# Interface notes on a nanobody against a STAS/SEC14 domain-containing protein from Hymenobacter

A phenylalanine in the loop between a helix and a strand is the most distinctive feature of this site. The binder is a nanobody whose second and third binding loops, CDR2 and CDR3, meet that region of the target. Structures and outcomes alike are computed here, and none of the binding effects should be taken as an experimental finding.

Target sequence: MPTFRKLVDTPSLTVSYDGPNNWLYVEWKGEHDETSVFAGFELIVRCLQAWECKKILNDSSQVTSSWETAAQWLGHDFFKCIAQKGVRYVAWIYSPQWSDRHAIDASLQFVTNPIVIMFEELATAYAWLKQSQ

Starting binder sequence: QVQLVESGGGLVQAGGSLRLSCAASGYTISDYNHGWFRQAPGKEREGVAAMFADGRSTLYADSVKGRFTISRDKGKNTVYLQMDSLKPEDTATYYCAARRGDSRNVNYPHWGQGTQVTVSS

The predicted pose of the binder on its target:
């Protein structure tokens, strides 16, 4: 009875509930700035209030803005907030536009919960997240 | 096997300085990212400072920026936290943590047991 249910569907952000895997699939698309990223975070948190999920598949592969713009996505408290909502595992897929992986990883140095793994490809992120306990 | 041992904590008056050391064994510190974290009683553990495996990229919490400096000595396989202009709110147990520089996991798997820093007014 797999149901892939879209909870948010805008030109810049899709959030879907993956019923078989019991996780949120978040897909960021196009160009983003601080305002659009904070709006996206708010929508994700609202989805977590309605749909208790321990896992998020966070897909930035269709983001076209550079890392300088993307650094503002992380928000100091986003990861703390989703952990408080029960999220334990995040698989996060890089954009191909983000050439400096080191600067991206720097913004995550203080994250202690949830468990966050960065990936270059959806298939490997999906497989890892499915096996996470 | 990766091991981390913190030292250098103690009691100091506000405005004073301390230097914490994190002696690393079982790995080469230039292959790892290091972080300093702290936890005061009744509070969540928070990040203070981090240094990347390359030894040049650093990050500081806003509350300590300009006052604290992370550094390392590859010859001694030791990571340091220089803490200047200390305030009573810096009172906490300080922890050193390490993670391979090439790890996709952003969380730190290796932690020391901590060293107490107490800043009196």
């Amino acid at each position: 009875m797999p149901t892939f249910r879209k909870l948010v569907d805008t030109p810049s952000l899709t959030v879907s509930y993956d019923g078989p895997n019991n996780w949120l699939y978040v897909e960021w698309k196009g160009e983003h700035d601080e305002t659009s990223v904070f709006a996206g975070f708010e929508l994700i948190v609202r989805c977590l209030q309605a749909w208790e999920c321990k896992k998020i598949l966070n897909d930035s592969s269709q983001v076209t803005s550079s890392w300088e713009t993307a650094a503002q996505w992380l928000g100091h408290d986003f990861f703390k907030c989703i952990a408080q909502k029960g999220v334990r595992y995040v698989a996060w897929i890089y954009s191909p536009q983000w050439s400096d992986r080191h600067a991206i990883d720097a913004s995550l140095q203080f994250v202690t919960n949830p468990i966050v793994i960065m990936f270059e490809e959806l298939a490997t992120a999906y497989a890892w997240l499915k096996q996470s306990q | 096997q990766v091991q981390l041992v913190e030292s250098g904590g103690g009691l100091v008056q506000a405005g004073g300085s301390l230097r914490l050391s994190c002696a690393a064994s079982g790995y080469t510190i230039s292959d790892y990212n290091h972080g300093w974290f702290r936890q005061a009683p009744g509070k969540e553990r928070e990040g203070v400072a981090a240094m990347f495996a390359d030894g040049r990229s650093t990050l500081y919490a806003d509350s300590v920026k300009g006052r604290f400096t992370i550094s390392r000595d590859k010859g001694k396989n030791t990571v340091y936290l220089q803490m200047d202009s200390l305030k009573p709110e810096d009172t906490a147990t300080y922890y050193c943590a390490a993670r391979r520089g090439d790890s996709r996991n952003v969380n730190y798997p290796h932690w020391g047991q901590g060293t107490q820093v107490t800043v009196s007014s």

Numbering is sequential along each chain. The phenylalanine is target F110. Beside it lie helix residues H102, D105 and A106, loop residue Q109, and the strand I115 to F119. In the starting model, binder residues A50, F52 and L59 in CDR2 cover the helix and loop, while R104 to Y108 in CDR3 run along the strand and back to Q109. Framework residue F37 packs against F110 and T112. Each step below applies its swaps to the parent sequence, meaning the best design so far.

## The F110 loop and the strand beside it

Step 1 combines A50L in CDR2 with V106P and Y108R in CDR3. Against the parent sequence, the variant is predicted to lose on affinity, so the start remains the parent. Before the swaps, A50 packs on Q109 and F110, V106 packs on L108 and V116 and pairs backbone to backbone with V116, and Y108 packs on and hydrogen-bonds to Q109. The model gives no reliable placement for the replacements. Proline's backbone can form fewer hydrogen bonds, which may disturb the V116 pairing, but the three effects cannot be separated.

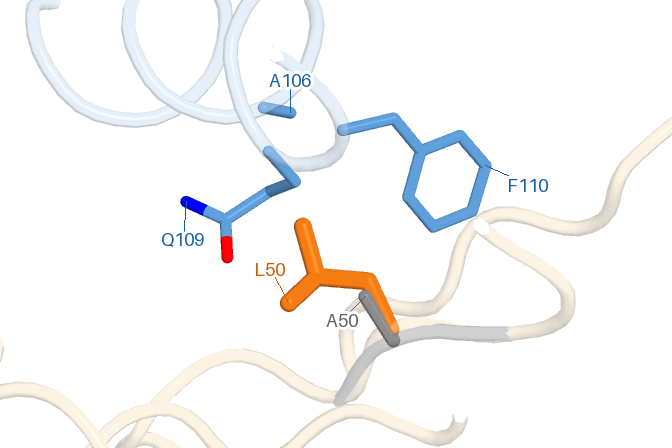
A50L laid onto the earlier design's pose, near target residues A106, Q109 and F110, with the old side chain in gray, the new one in orange and the target in blue. Each close-up shows one of several predicted models, with close polar atoms joined by dashes; the text follows the consensus of the predictions, so the two can differ.

Step 2 makes three CDR3 swaps, R104T, N105Y and Y108F. Put simply, they are predicted to make the binder stick to the target less tightly, and the parent sequence is kept. R104 had paired with M118 through its backbone, N105 had packed on I117, and Y108 had bonded to Q109. The new pose is too uncertain to read contacts from. Phenylalanine lacks tyrosine's hydroxyl, so the loss of polarity at 108 may contribute.

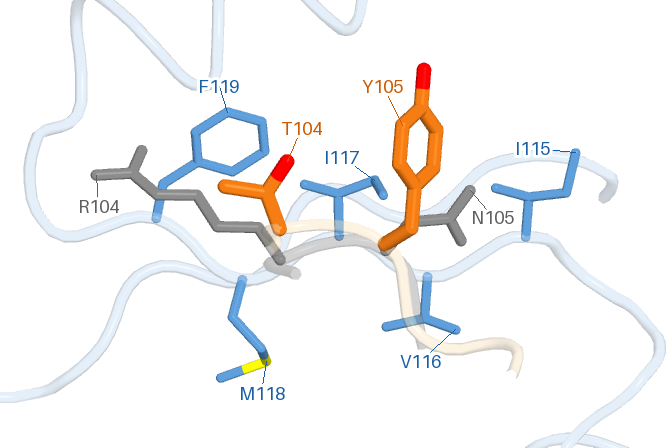
R104T and N105Y beside target strand residues I115, V116, I117, M118 and F119.

Step 3 is a single CDR3 swap, N107W. Binding to the target is what is examined, and the computed result is a loss relative to the parent sequence, which stays in place. The N107 side chain had hydrogen-bonded to the backbone of target V111, T112, P114 and V116, and had also packed on I115. Tryptophan's position is not resolved with confidence. It is much larger and probably cannot replace that set of polar contacts.

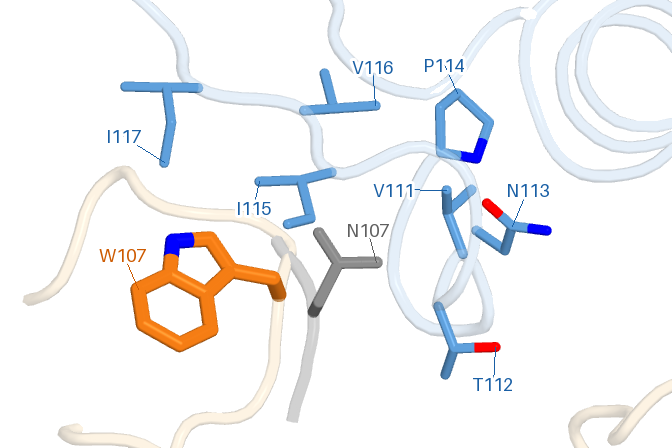
N107W among target residues V111, T112, N113, P114, I115, V116 and I117.

Step 4 brings together L59S in CDR2 with R99V and Y108L in CDR3. In this variant, the binder's predicted hold on the target is weaker, and the parent sequence does not change. L59 had packed on Q109 and F110, R99 had made only slight contact with Q109, and Y108 had both packed on and bonded to Q109. The variant's contacts cannot be trusted. Serine is smaller and more polar than leucine, so it likely covers F110 less well, though the other swaps may matter too.

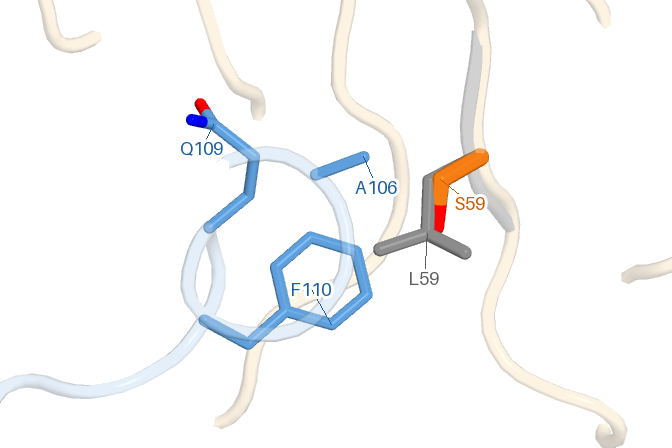
L59S laid onto the earlier design's pose, near target residues A106, Q109 and F110.

## The helix around H102 and the backbone contacts of N107

Step 5 joins F52E and L59I in CDR2 with R99K in CDR3. According to the structural model, the set leaves predicted binding about the same, and the parent sequence is retained. F52 had packed on H102, D105, A106 and Q109; E52 packs only on H102 but hydrogen-bonds to H102 and Q109. I59 still packs on F110 but no longer on Q109, K99 finds no steady partner, and V106 gains packing on M118. The new polar contacts may offset the lost packing.

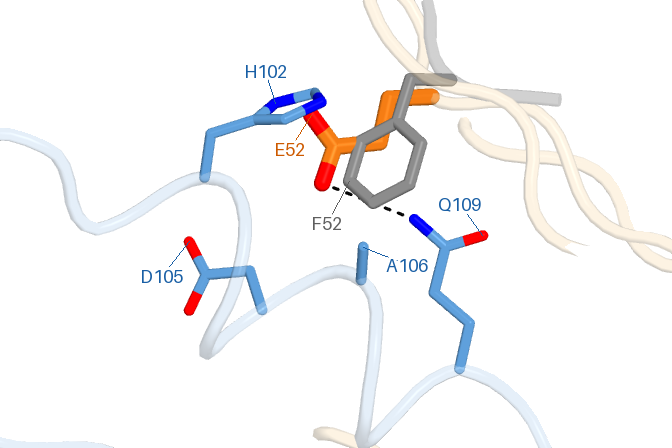
F52E facing target residues H102, D105, A106 and Q109.

Step 6 alters all three binding loops, with N33R in CDR1, A50S in CDR2 and N107V in CDR3. Probably, these swaps leave the binder binding the target less tightly, as the model predicts, and the parent sequence carries on. N33 had only grazed Q109, A50 had packed on Q109 and F110, and N107 had held several backbone groups around the 111 to 116 stretch. No dependable pose emerges. Valine's side chain cannot hydrogen-bond, which probably costs something at 107, but the share of each swap is unknown.

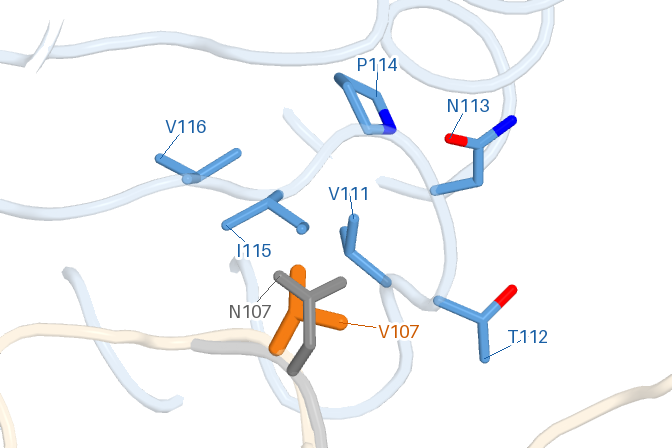
N107V near target residues V111, T112, N113, P114, I115 and V116.

Step 7 pairs F52Y in CDR2 with R104Q and N107D in CDR3. Against the parent sequence, the variant is predicted to lose on affinity, and it is set aside. F52 had packed across the helix and Q109, R104 had paired through its backbone with M118, and N107 had bonded to the target backbone. The replacements cannot be placed with confidence. Aspartate brings a negative charge where asparagine is neutral, a possible but unproven cause.

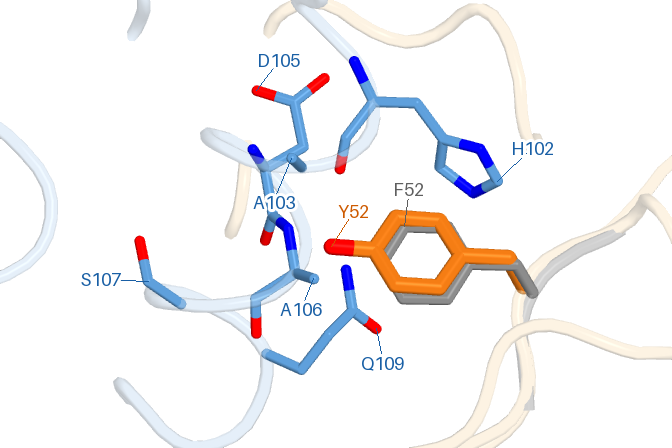
F52Y laid onto the earlier design's pose, near target residues H102, A103, D105, A106, S107 and Q109.

Step 8 tests F52L in CDR2 alone. Put simply, it is predicted to make the binder stick to the target more tightly, and it becomes part of the parent sequence. L52 packs on the same residues as F52 did: H102, D105, A106 and Q109. The contacts at 52 therefore do not explain the gain. Elsewhere, R99 now hydrogen-bonds to Q109 and V106 packs on M118, and these additions may contribute.

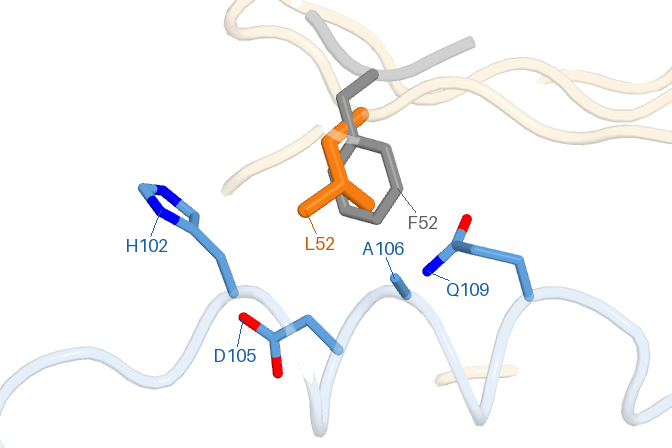
F52L over target residues H102, D105, A106 and Q109.

## The outer part of CDR2 and its CDR3 neighbors

Step 9 applies S57T and L59I in CDR2 and N105T in CDR3. Binding to the target is again what is examined, and the predicted result is a gain over the parent sequence, so all three swaps are carried forward. S57 had no steady contact, whereas T57 packs on and hydrogen-bonds to H102. Residue 59 keeps F110 but trades Q72 for A106, and residue 105 still packs on I117. Y108 loses a bond to the backbone of Q109. The new H102 contacts offer a plausible reason, though the swaps were not tested apart.

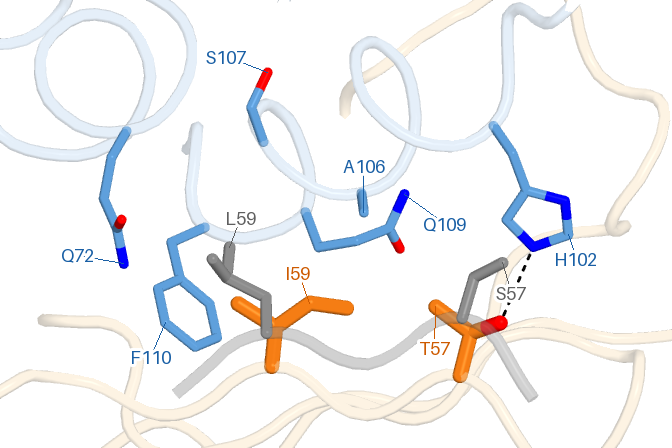
S57T and L59I near target residues Q72, H102, A106, S107, Q109 and F110.

Step 10 changes I59V in CDR2 and R99L and V106L in CDR3. In this variant, the binder's predicted hold on the target is much weaker, and the parent sequence stands. V59 keeps the packing on A106 and F110. L99 loses the hydrogen bond R99 made to Q109, and L106 loses packing on V111 and V116 while keeping its backbone pairing. F37, T105 and N107 each lose a packing contact, although N107 gains a bond to the V111 backbone. Leucine's different size at 106 may fit the strand less well.

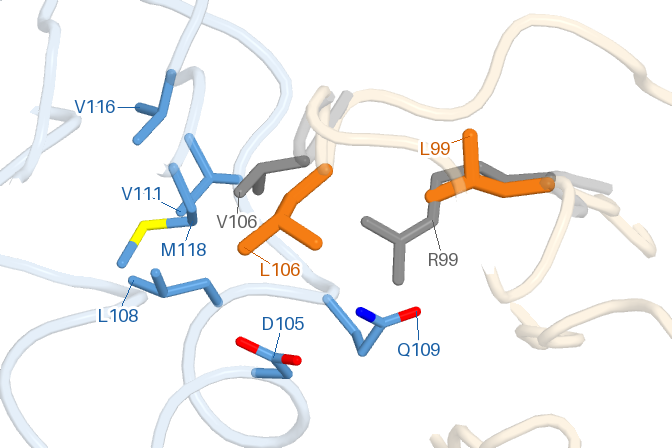
R99L and V106L near target residues D105, L108, Q109, V111, V116 and M118.

Step 11 puts L52F and D54P in CDR2 together with Y108F in CDR3. According to the structural model, this set sharply decreases predicted binding, and it is not adopted. In the parent sequence L52 packs on H102 and Q109, D54 hydrogen-bonds to H102, and Y108 bonds to Q109. The variant's pose is unreliable. Neither proline nor phenylalanine has a side chain that can hydrogen-bond, so lost polar contacts are a likely factor.

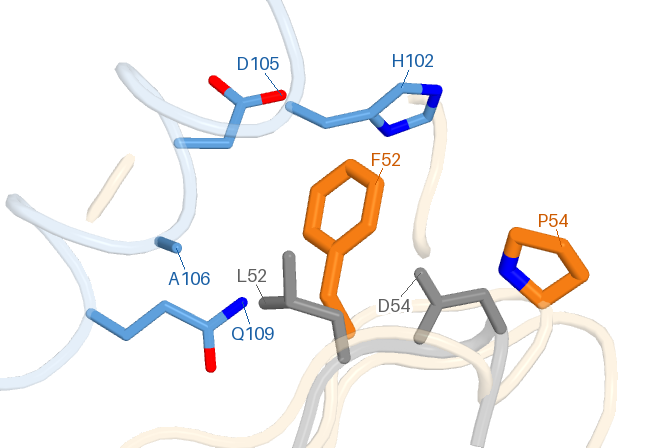
L52F and D54P facing target residues H102, D105, A106 and Q109.

Step 12 makes three CDR2 swaps, D54S, T57E and I59K. Probably, they leave the binder binding the target about as tightly, by the model's prediction, and the parent sequence is unchanged. S54 and E57 lose the hydrogen bonds to H102, though E57 packs on H102 and A106. K59 keeps only F110, and Y108 loses its bond to Q109. In return, A50 packs on F110, and the backbones of M51 and L52 bond to Q109. These gains may balance the losses.

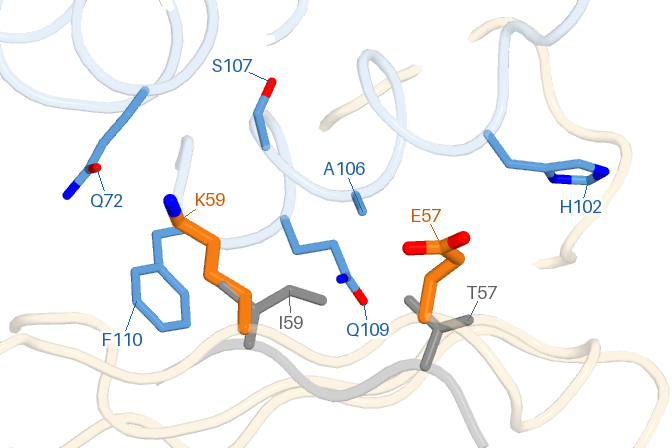
T57E and I59K near target residues Q72, H102, A106, S107, Q109 and F110.

Step 13 trims two side chains and enlarges one, with I59A and A50T in CDR2 and T105A in CDR3. Against the parent sequence, the variant is predicted to lose on affinity by a wide margin, and the parent sequence holds. T50 adds F110 to its packing on Q109. A59, however, loses A106, and A105 has only marginal contact with V116 and I117. The smaller side chains at 59 and 105 probably cover less of the target.

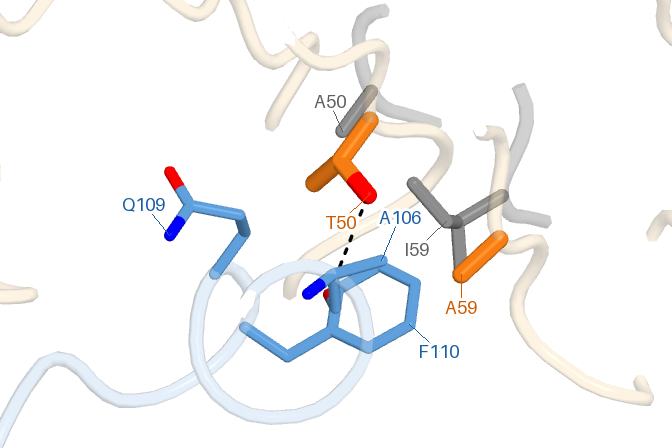
A50T and I59A near target residues A106, Q109 and F110.

## N107 and L52 in the changed background

Step 14 tries N107W by itself in the current parent sequence. Put simply, it is predicted to make the binder stick to the target far less tightly, and the swap is dropped. N107 here bonds to the backbone of T112, P114 and V116 and packs on I115. Tryptophan again has no confident placement. As in step 3, its bulk probably cannot stand in for the asparagine's compact polar group.

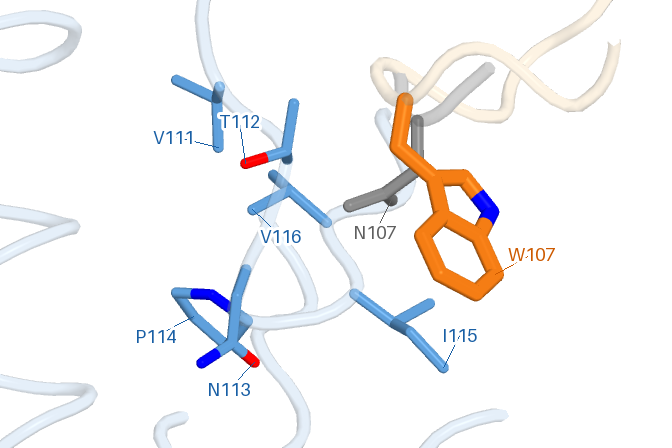
N107W near target residues V111, T112, N113, P114, I115 and V116.

Step 15 unites L52I and I59G in CDR2 with Y108F in CDR3. Binding to the target is what is examined, and the computed result is a large loss relative to the parent sequence, which is kept. I52 packs on H102 and D105 but gives up Q109. G59 and F108 retain only faint contact, and the R104 side chain gains a bond to the backbone of M118. Glycine has no side chain to cover F110, a likely part of the loss.

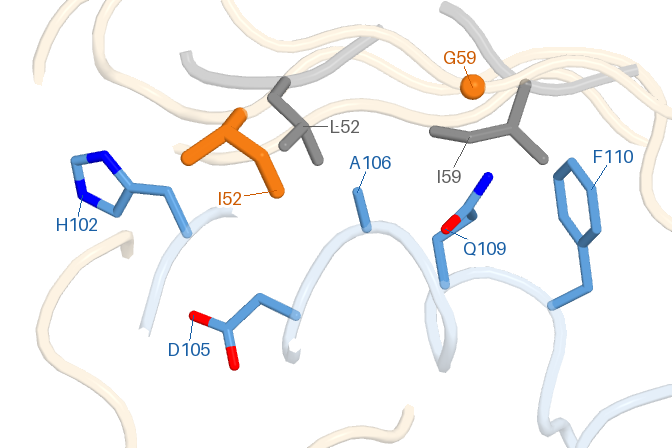
L52I and I59G near target residues H102, D105, A106, Q109 and F110.

## The R100 to D102 stretch of CDR3

Step 16 rewrites three neighboring CDR3 residues, with R100S, G101P and D102S. In this variant, the binder's predicted hold on the target is much stronger, and the swaps join the parent sequence. None of the three original residues had a steady target contact. Afterward, P101 only brushes D105, and the two serines still lack steady partners. The direct contacts do not explain so large a gain, and the three swaps cannot be credited separately.

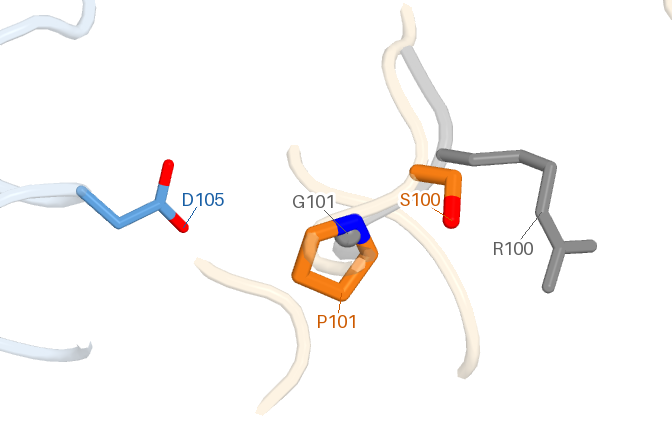
R100S and G101P near target residue D105.

The best design overall is therefore the step 16 sequence, which carries F52L, S57T, L59I, N105T, R100S, G101P and D102S. It is predicted to bind far better than the start, with a confident modelled interface in which R99 forms a salt bridge with D105 and N33 hydrogen-bonds to it.

Final binder sequence: QVQLVESGGGLVQAGGSLRLSCAASGYTISDYNHGWFRQAPGKEREGVAAMLADGRTTIYADSVKGRFTISRDKGKNTVYLQMDSLKPEDTATYYCAARSPSSRTVNYPHWGQGTQVTVSS

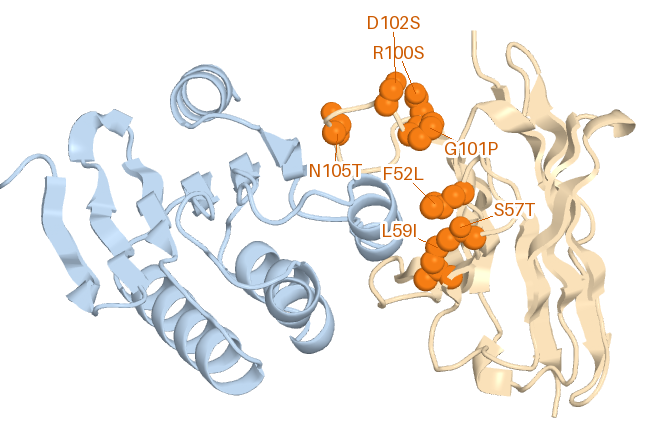
The whole final complex, with the target in pale blue, the binder in pale orange and the side chains that differ from the start as orange spheres.

## What this target wants from a binder

The predictions favor a compact polar residue at binder position 107. Asparagine reaches the target backbone around T112 to V116, and tryptophan loses both times it is tried alone; valine and aspartate appear only in losing sets. Tyrosine at 108 suits Q109, and every set that replaces it is predicted to do worse, although always alongside other swaps. Valine at 106 packs along the strand, and the sets carrying proline or leucine there both lose.

Over the helix, leucine at 52 is favored over phenylalanine by a direct comparison. Glutamate there only held level, within a set. Around F110, position 59 seems to want a branched or long aliphatic side chain: isoleucine sits in the best design, while serine, alanine and glycine fall in losing sets. Lysine was tolerated in one combination, so the preference is not absolute. Threonine at 57 and aspartate at 54 can reach H102, though a set replacing both held level.

The predictions advise against oversized residues at 107 and against stripping side chains away near F110. They also suggest that CDR3 residues with little direct contact, such as 100 to 102, can matter a great deal, for reasons the contacts leave open.